Mutating a nanobody against BLOC-1 subunit 1

The target was biogenesis of lysosome-related organelles complex 1 (BLOC-1) subunit 1 from Cordycipitaceae, or possibly one domain of it.

Target sequence: MSGKVPPERMAELRRGSKLRQRLQEEIEDATQSVHSTEDNIRYHYQQLSYIQAYEVDPVKRHRDMAYWQSNINQLQAQMTTLQHRLSVAVQDLRDFEEATAEISERAGRDEQT

Starting nanobody, numbered sequentially along the chain: QWQLVESGGGLVQAGGSLRLSCTASGFPFRLYGVGWYRQTAGNEREWVAFIDYRGNTKYADSVKGRFTISRDNAKNTVYLQMNSLKPEDTAVYYCAAVPGSNPDRPAYWGQGTPVTVSS

In silico complex, binder last:
Amino acid sequence: MSGKVPPERMAELRRGSKLRQRLQEEIEDATQSVHSTEDNIRYHYQQLSYIQAYEVDPVKRHRDMAYWQSNINQLQAQMTTLQHRLSVAVQDLRDFEEATAEISERAGRDEQT
Amino acid sequence: QWQLVESGGGLVQAGGSLRLSCTASGFPFRLYGVGWYRQTAGNEREWVAFIDYRGNTKYADSVKGRFTISRDNAKNTVYLQMNSLKPEDTAVYYCAAVPGSNPDRPAYWGQGTPVTVSS
């Protein structure tokens, strides 16, 4: 850690560190939500498969399968939203890291010259 | 944004009761099970109670007969009624969304609510 960073530059670094932290938290939250939704979709497909294999009444089978498929459709729509959210957060962090690396690289060259 | 918010924790005398709430937003709550877990300092989280999306319940042996889990899908809320509380129940209590019926696989966590049971 440099012991001679001016106060206003310290404020910029702290704001950037907070932004990086918020982006990392958003990625973790979106990733956890994607995994949760994937697991629940898998569970619902298992239930659908059980009905296909073991329900012998064709009216009840059709009705129960439509119920499970409707739930799957709702989870899949949520997945699309979550995947978009995750993609945006990942790109925002990459953009932030590229901008930060350029600033740090210029500061390092200026100090050596 | 998925959100699970626990509330209702606090300080209570041994033998007393508390009711915890877990309120969800931002996801299809009615399609998920909800588990309650608790954690003391320096230990892993311990499963306490579970309710699946159909309303079927399971409990850890240490709380059977004293704790009751229930859900209200209209309010996106799961409750944990804790009766006959013991000092050993002191912990931070967390709720989690659980796909399917397996409370060993929690997938999305709340922030926790502290419970202290004094003797």

All structures and binding outcomes described here were computed rather than measured.

The first variant, G100->I in the binder's CDR3 loop, was predicted to bind worse than the starting design. Isoleucine put a branched hydrophobic side chain where glycine had left the backbone flexible. Neither design could be placed reliably on the target, so no contact explained the decline, and glycine stayed.

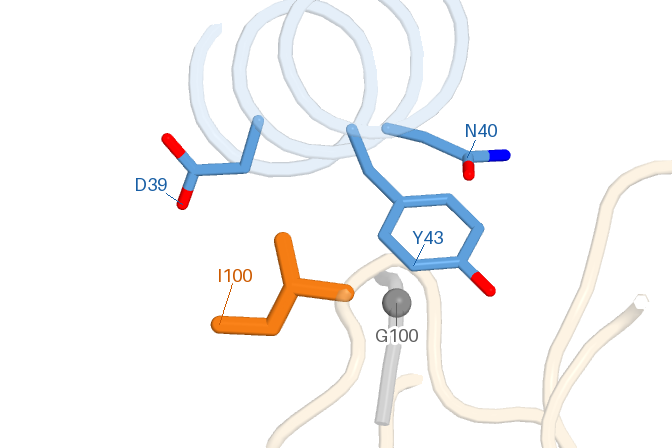
G100->I near target D39, N40 and Y43, with the old residue in gray, the new one in orange and the target's residues in blue. Only one of the repeated predictions is pictured each time, with dashes for its possible hydrogen bonds; the description keeps to bonds found in a majority of the models.

Carrying L31->I + R105->K, in CDR1 and CDR3, the binder had a weaker predicted interaction than the starting design. Both mutations were conservative, one moving a hydrophobic branch closer to the backbone and the other keeping a positive charge. With the binding geometry still uncertain, neither could be singled out, and both were dropped.

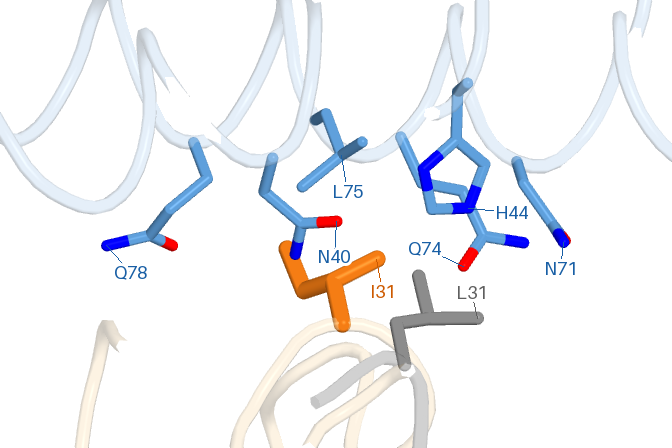
L31->I with target N40, H44, N71, Q74, L75 and Q78.

For Y32->T in CDR1, the computed binding outlook was poorer than for the starting design. Threonine retained a hydroxyl group but gave up the reach and broad surface of the aromatic ring. There were no dependable contacts to show whether that mattered, and tyrosine remained.

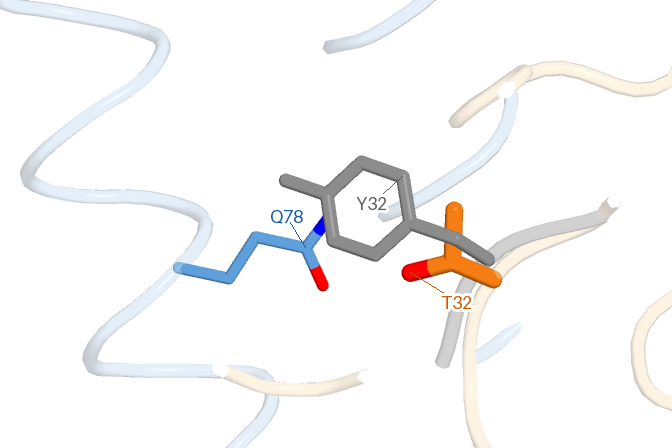
Y32->T near target Q78, with the old binder laid onto the new pose.

With R30->A in CDR1, the binder was expected to roughly match the starting design. Removing a long, positively charged side chain made little difference, although the complex was too poorly defined to say why. The mutation was not kept.

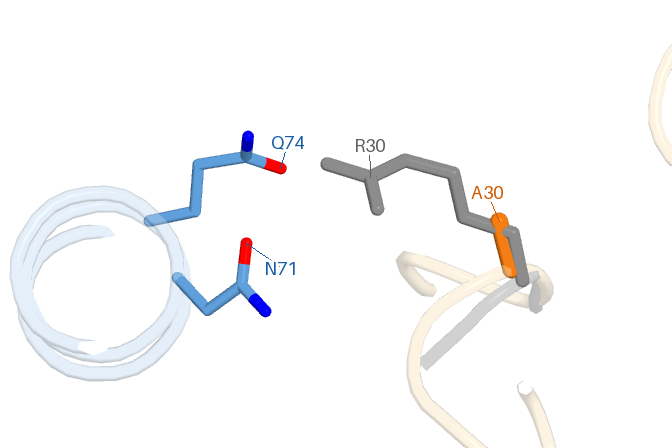
R30->A beside target N71 and Q74.

The mutation Y53->F in CDR2, set against the starting design, improved predicted binding. The nanobody now took up a credible position, with its F53 against target Y43 and W68. The only chemical change was the loss of a hydroxyl, which suggested that this aromatic patch suited a ring without a polar tip, since burying an unpaired hydroxyl is costly. This variant became the best design so far.

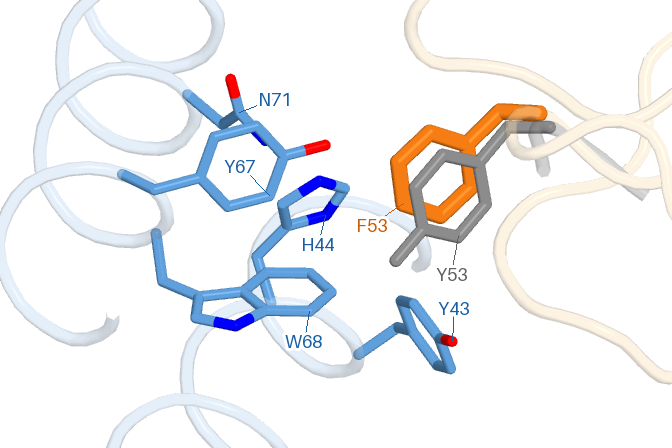
Y53->F among target Y43, H44, Y67, W68 and N71.

Carrying A107->P in CDR3, the binder was modelled as binding more weakly than the best design so far. Like alanine, proline made a backbone hydrogen bond to target Q32 and rested against target S36, so the contacts did not explain the loss. Its ring may have restricted the loop unfavorably. Alanine was retained.

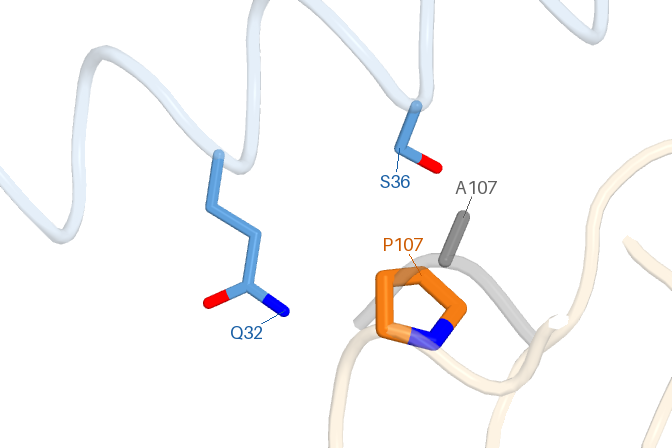
A107->P beside target Q32 and S36.

For A107->K at the same position, the predicted outlook was far worse than for the best design so far. Alanine had sat close to target Q32 and S36, whereas with lysine the nanobody no longer had a well-defined placement. A long, charged side chain was probably hard to accommodate so near the target helix, and the mutation was discarded.

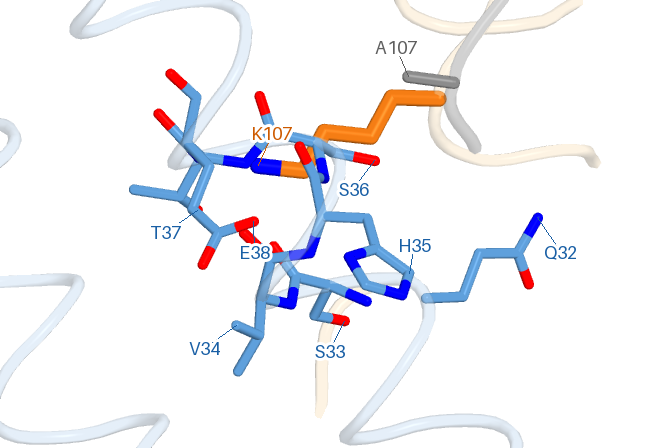
A107->K laid onto the earlier design's pose, along target residues Q32 to E38.

With N56->S + S101->N, in CDR2 and CDR3, the binder was expected to outperform the best design so far. Binder position 56 made no lasting contact with the target in either form, and position 101 only grazed target Y43 before and after. The contacts therefore offered no explanation, and the gain could not be assigned to either mutation. Both were carried forward.

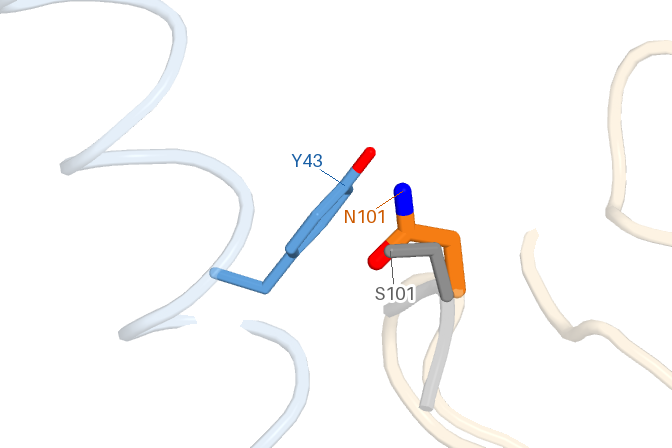
S101->N beside target Y43.

The pair Y32->R + R54->Y, in CDR1 and CDR2, gave far worse predicted binding than the best design so far. Binder Y32 had lain against target N40 and L75, while binder R54 had only brushed target Y67 and W68. The variant could not be positioned with confidence. Replacing the more engaged residue with a charged one was a plausible cause, but the effects were not separated, and neither mutation was kept.

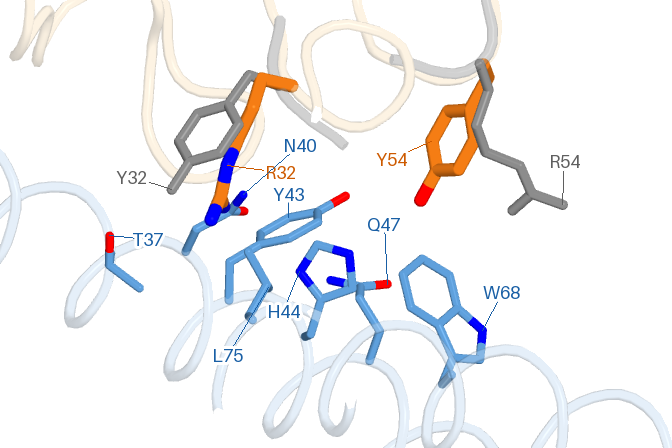
Y32->R + R54->Y laid onto the earlier design's pose, with target residues including N40, Y43, W68 and L75.

Carrying G100->N in CDR3, the binder formed a computed interaction about as strong as that of the best design so far. Glycine had made glancing contact with target N40 and Y43, and asparagine did so with Y43 alone. The added amide apparently found no useful partner at this edge of the interface, and glycine stayed.

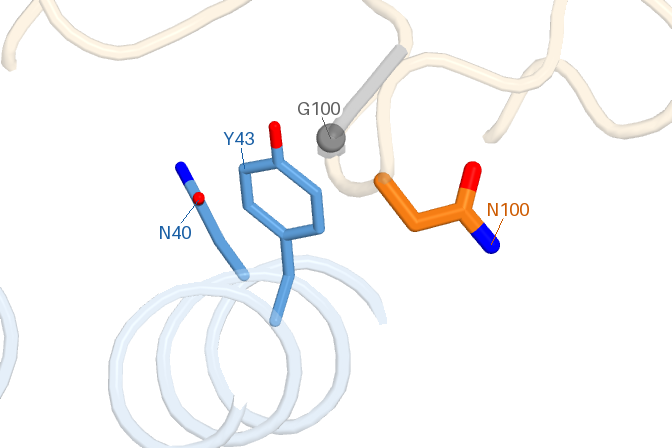
G100->N near target N40 and Y43.

For Y32->F in CDR1, the predicted binding outlook was much poorer than for the best design so far. Tyrosine had contacted target N40 and L75, and removing just its hydroxyl left the binding geometry unresolved. An aromatic ring alone was evidently insufficient. The hydroxyl may have suited the polar surroundings of target N40, although the earlier contacts showed no hydrogen bond from it to the target. Tyrosine was retained.

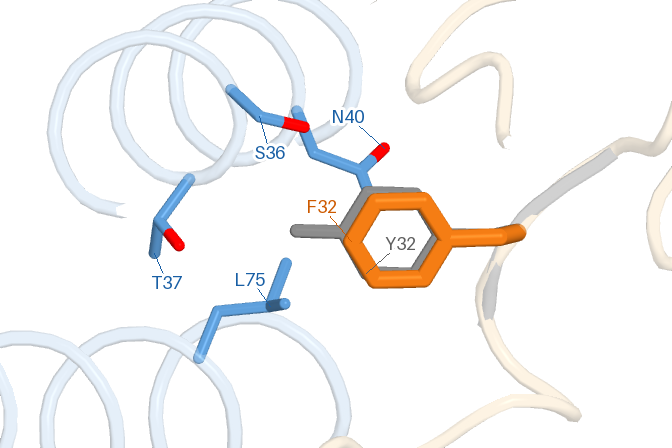
Y32->F laid onto the earlier design's pose, with target S36, T37, N40 and L75.

With F53->W in CDR2, the best design so far was expected to remain the better binder. Tryptophan preserved phenylalanine's contacts with target Y43 and W68 and also reached target Y67. That wider reach did not account for the decline, though the larger ring system, with its polar NH, may have fitted the patch less comfortably. Phenylalanine stayed.

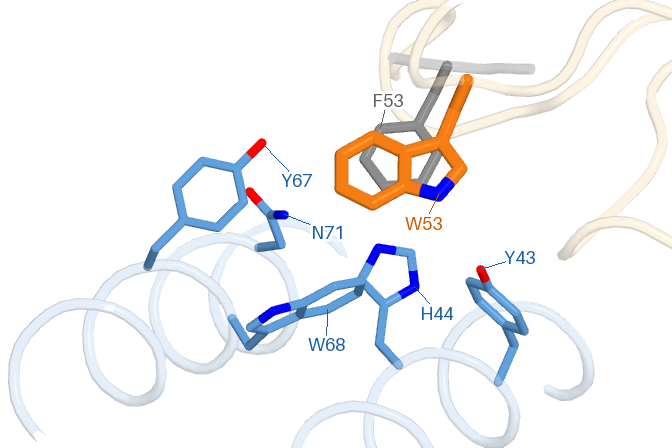
F53->W among target Y43, H44, Y67, W68 and N71.

The combination Y32->D + N101->Y, in CDR1 and CDR3, was predicted to bind far worse than the best design so far. A short, negative side chain replaced the ring that had met target N40 and L75, and a bulky ring replaced an amide that had skimmed target Y43. No reliable arrangement of the complex emerged. The loss agreed with the earlier sensitivity of binder position 32, but position 101 could also have contributed. Both mutations were dropped.

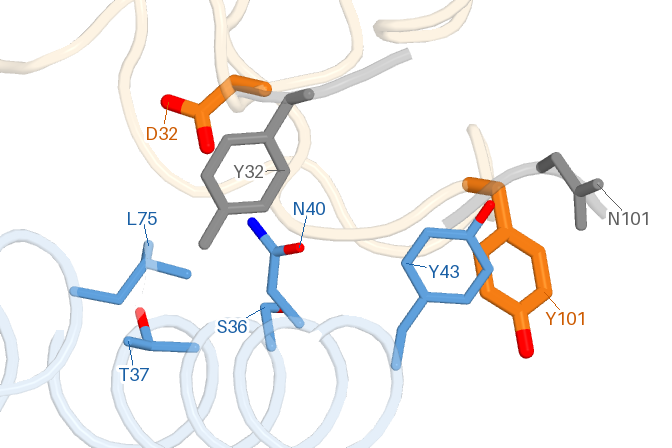
Y32->D + N101->Y with target S36, T37, N40, Y43 and L75.

Carrying A107->S in CDR3, the binder had a stronger predicted interaction than the best design so far. Alanine had simply rested against target S36, whereas serine kept that contact and added a hydrogen bond to it. A small hydroxyl-bearing side chain seemed well matched to a polar partner at such close range. Although binder Y32 lost its contact with target L75, the variant became the best design so far.

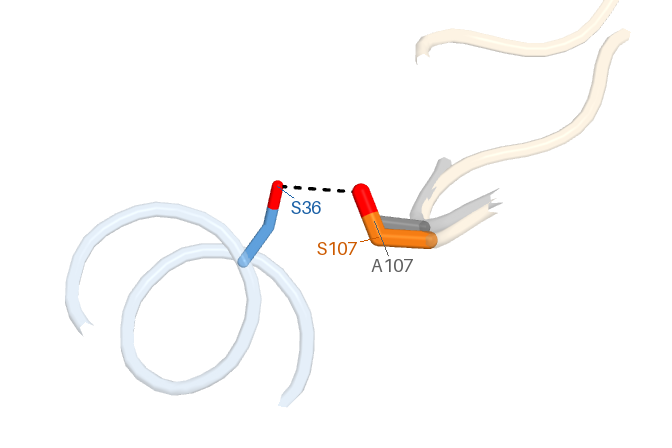
A107->S beside target S36.

For Y32->I + N101->G, in CDR1 and CDR3, the computed outlook was far worse than for the best design so far. Isoleucine scarcely reached target N40, against which tyrosine had nestled, while binder position 101 remained marginal to target Y43. Elsewhere, target S36 lost its close fit with binder S107 and met binder P99, and binder Y108 exchanged its packing against target D29 for hydrogen bonds to the backbone of target D29 and S33. These new bonds apparently did not make up for what was lost. Neither mutation could be blamed alone, and neither was kept.

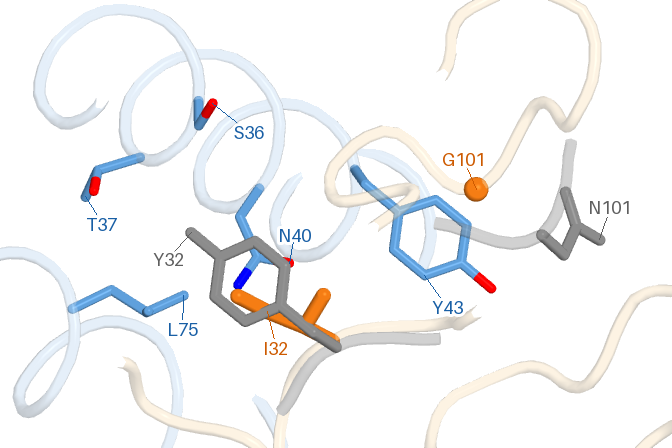
Y32->I + N101->G with target S36, T37, N40, Y43 and L75.

With P28->T in CDR1, the binder was expected to surpass the best design so far. Proline had only leaned against target Q78, whereas threonine hydrogen-bonded to it through both backbone and side chain. Replacing proline frees a backbone NH, and threonine adds a hydroxyl, so a better match to the glutamine amide probably underlay the gain. Binder S107 also acquired a backbone hydrogen bond to target Q32. The mutation was carried forward.

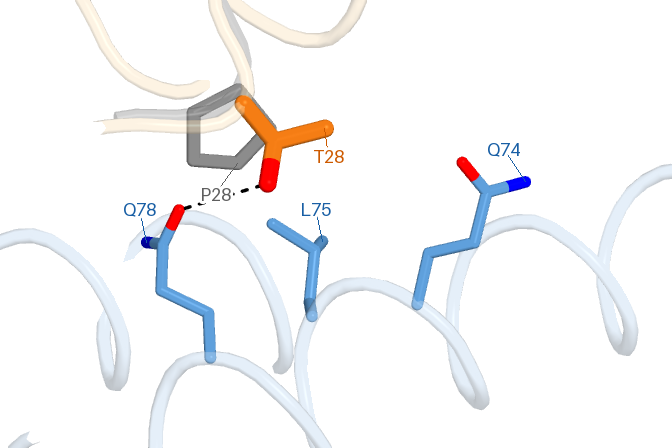
P28->T near target Q74, L75 and Q78.

The CDR3 pair P99->K + S107->H gave much worse predicted binding than the best design so far. Proline had lain against target D39 and N40, and serine had hydrogen-bonded to target S36 and, through its backbone, to target Q32. With larger residues at both sites, the nanobody's placement became uncertain. Crowding was a reasonable inference, as with lysine at binder position 107, but the share of each mutation was unknown. Both were discarded.

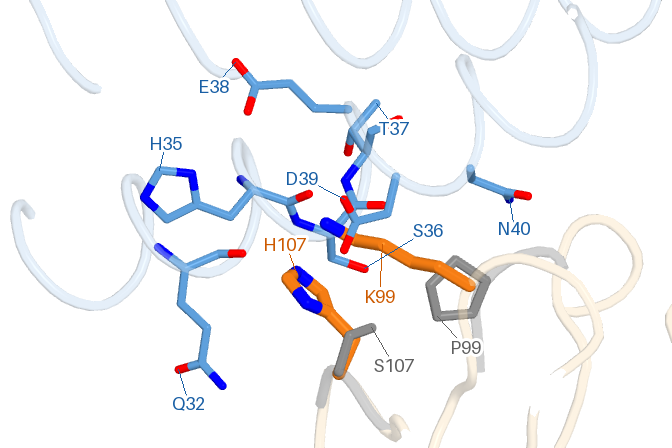
P99->K + S107->H laid onto the earlier design's pose, with target residues including Q32, S36, D39 and N40.

Carrying P99->S in CDR3, the binder was modelled as roughly equal to the best design so far. Serine maintained the contacts with target D39 and N40 and formed hydrogen bonds to the backbone and side chain of target S36, while binder Y32 gained a hydrogen bond to target Q78. The cost of stripping water from these groups, or of losing proline's rigidity, may have offset the new bonds. Proline stayed.

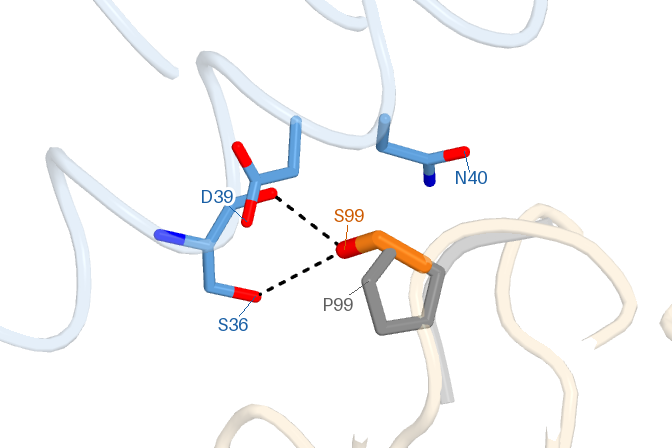
P99->S beside target S36, D39 and N40.

The best design overall carried P28->T + Y53->F + N56->S + S101->N + A107->S. It was predicted to bind far better than the starting nanobody, and its interface was modelled with moderate confidence.

Final sequence: QWQLVESGGGLVQAGGSLRLSCTASGFTFRLYGVGWYRQTAGNEREWVAFIDFRGSTKYADSVKGRFTISRDNAKNTVYLQMNSLKPEDTAVYYCAAVPGNNPDRPSYWGQGTPVTVSS

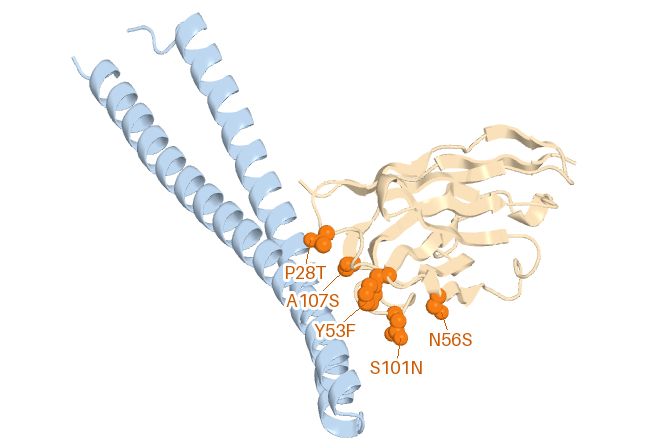
The whole final complex, with the target in pale blue, the binder in pale orange and the side chains that differ from the start as orange spheres.

On this helical, largely polar surface, the predictions favored a binder that engaged the target with all three loops and its N-terminus. In CDR1, T28 hydrogen-bonded to target Q78 and R30 to target Q74. Binder L31 lay against target N71, Q74 and L75 and made a backbone hydrogen bond to target N40, which also met binder Y32. In CDR2, F53 ended against target H44 and W68. In CDR3, P99 covered target D39 and N40, S107 bonded to target Q32 and S36, and Y108 bonded to target D29 while touching target Q32. From the framework, Q1 met target D29, and W2 met target S33, S36 and L82.

The clearest predicted preferences in the binder were for a hydrogen-bonding threonine at position 28, tyrosine with its hydroxyl at 32, phenylalanine rather than tyrosine or tryptophan at 53, and a small, polar serine at 107. Serine was tolerated at 99 and asparagine at 100, while S56 and N101 were supported only as a pair. The predictions argued against replacing Y32, against proline or a long side chain at 107, and against assuming that added contacts would strengthen binding.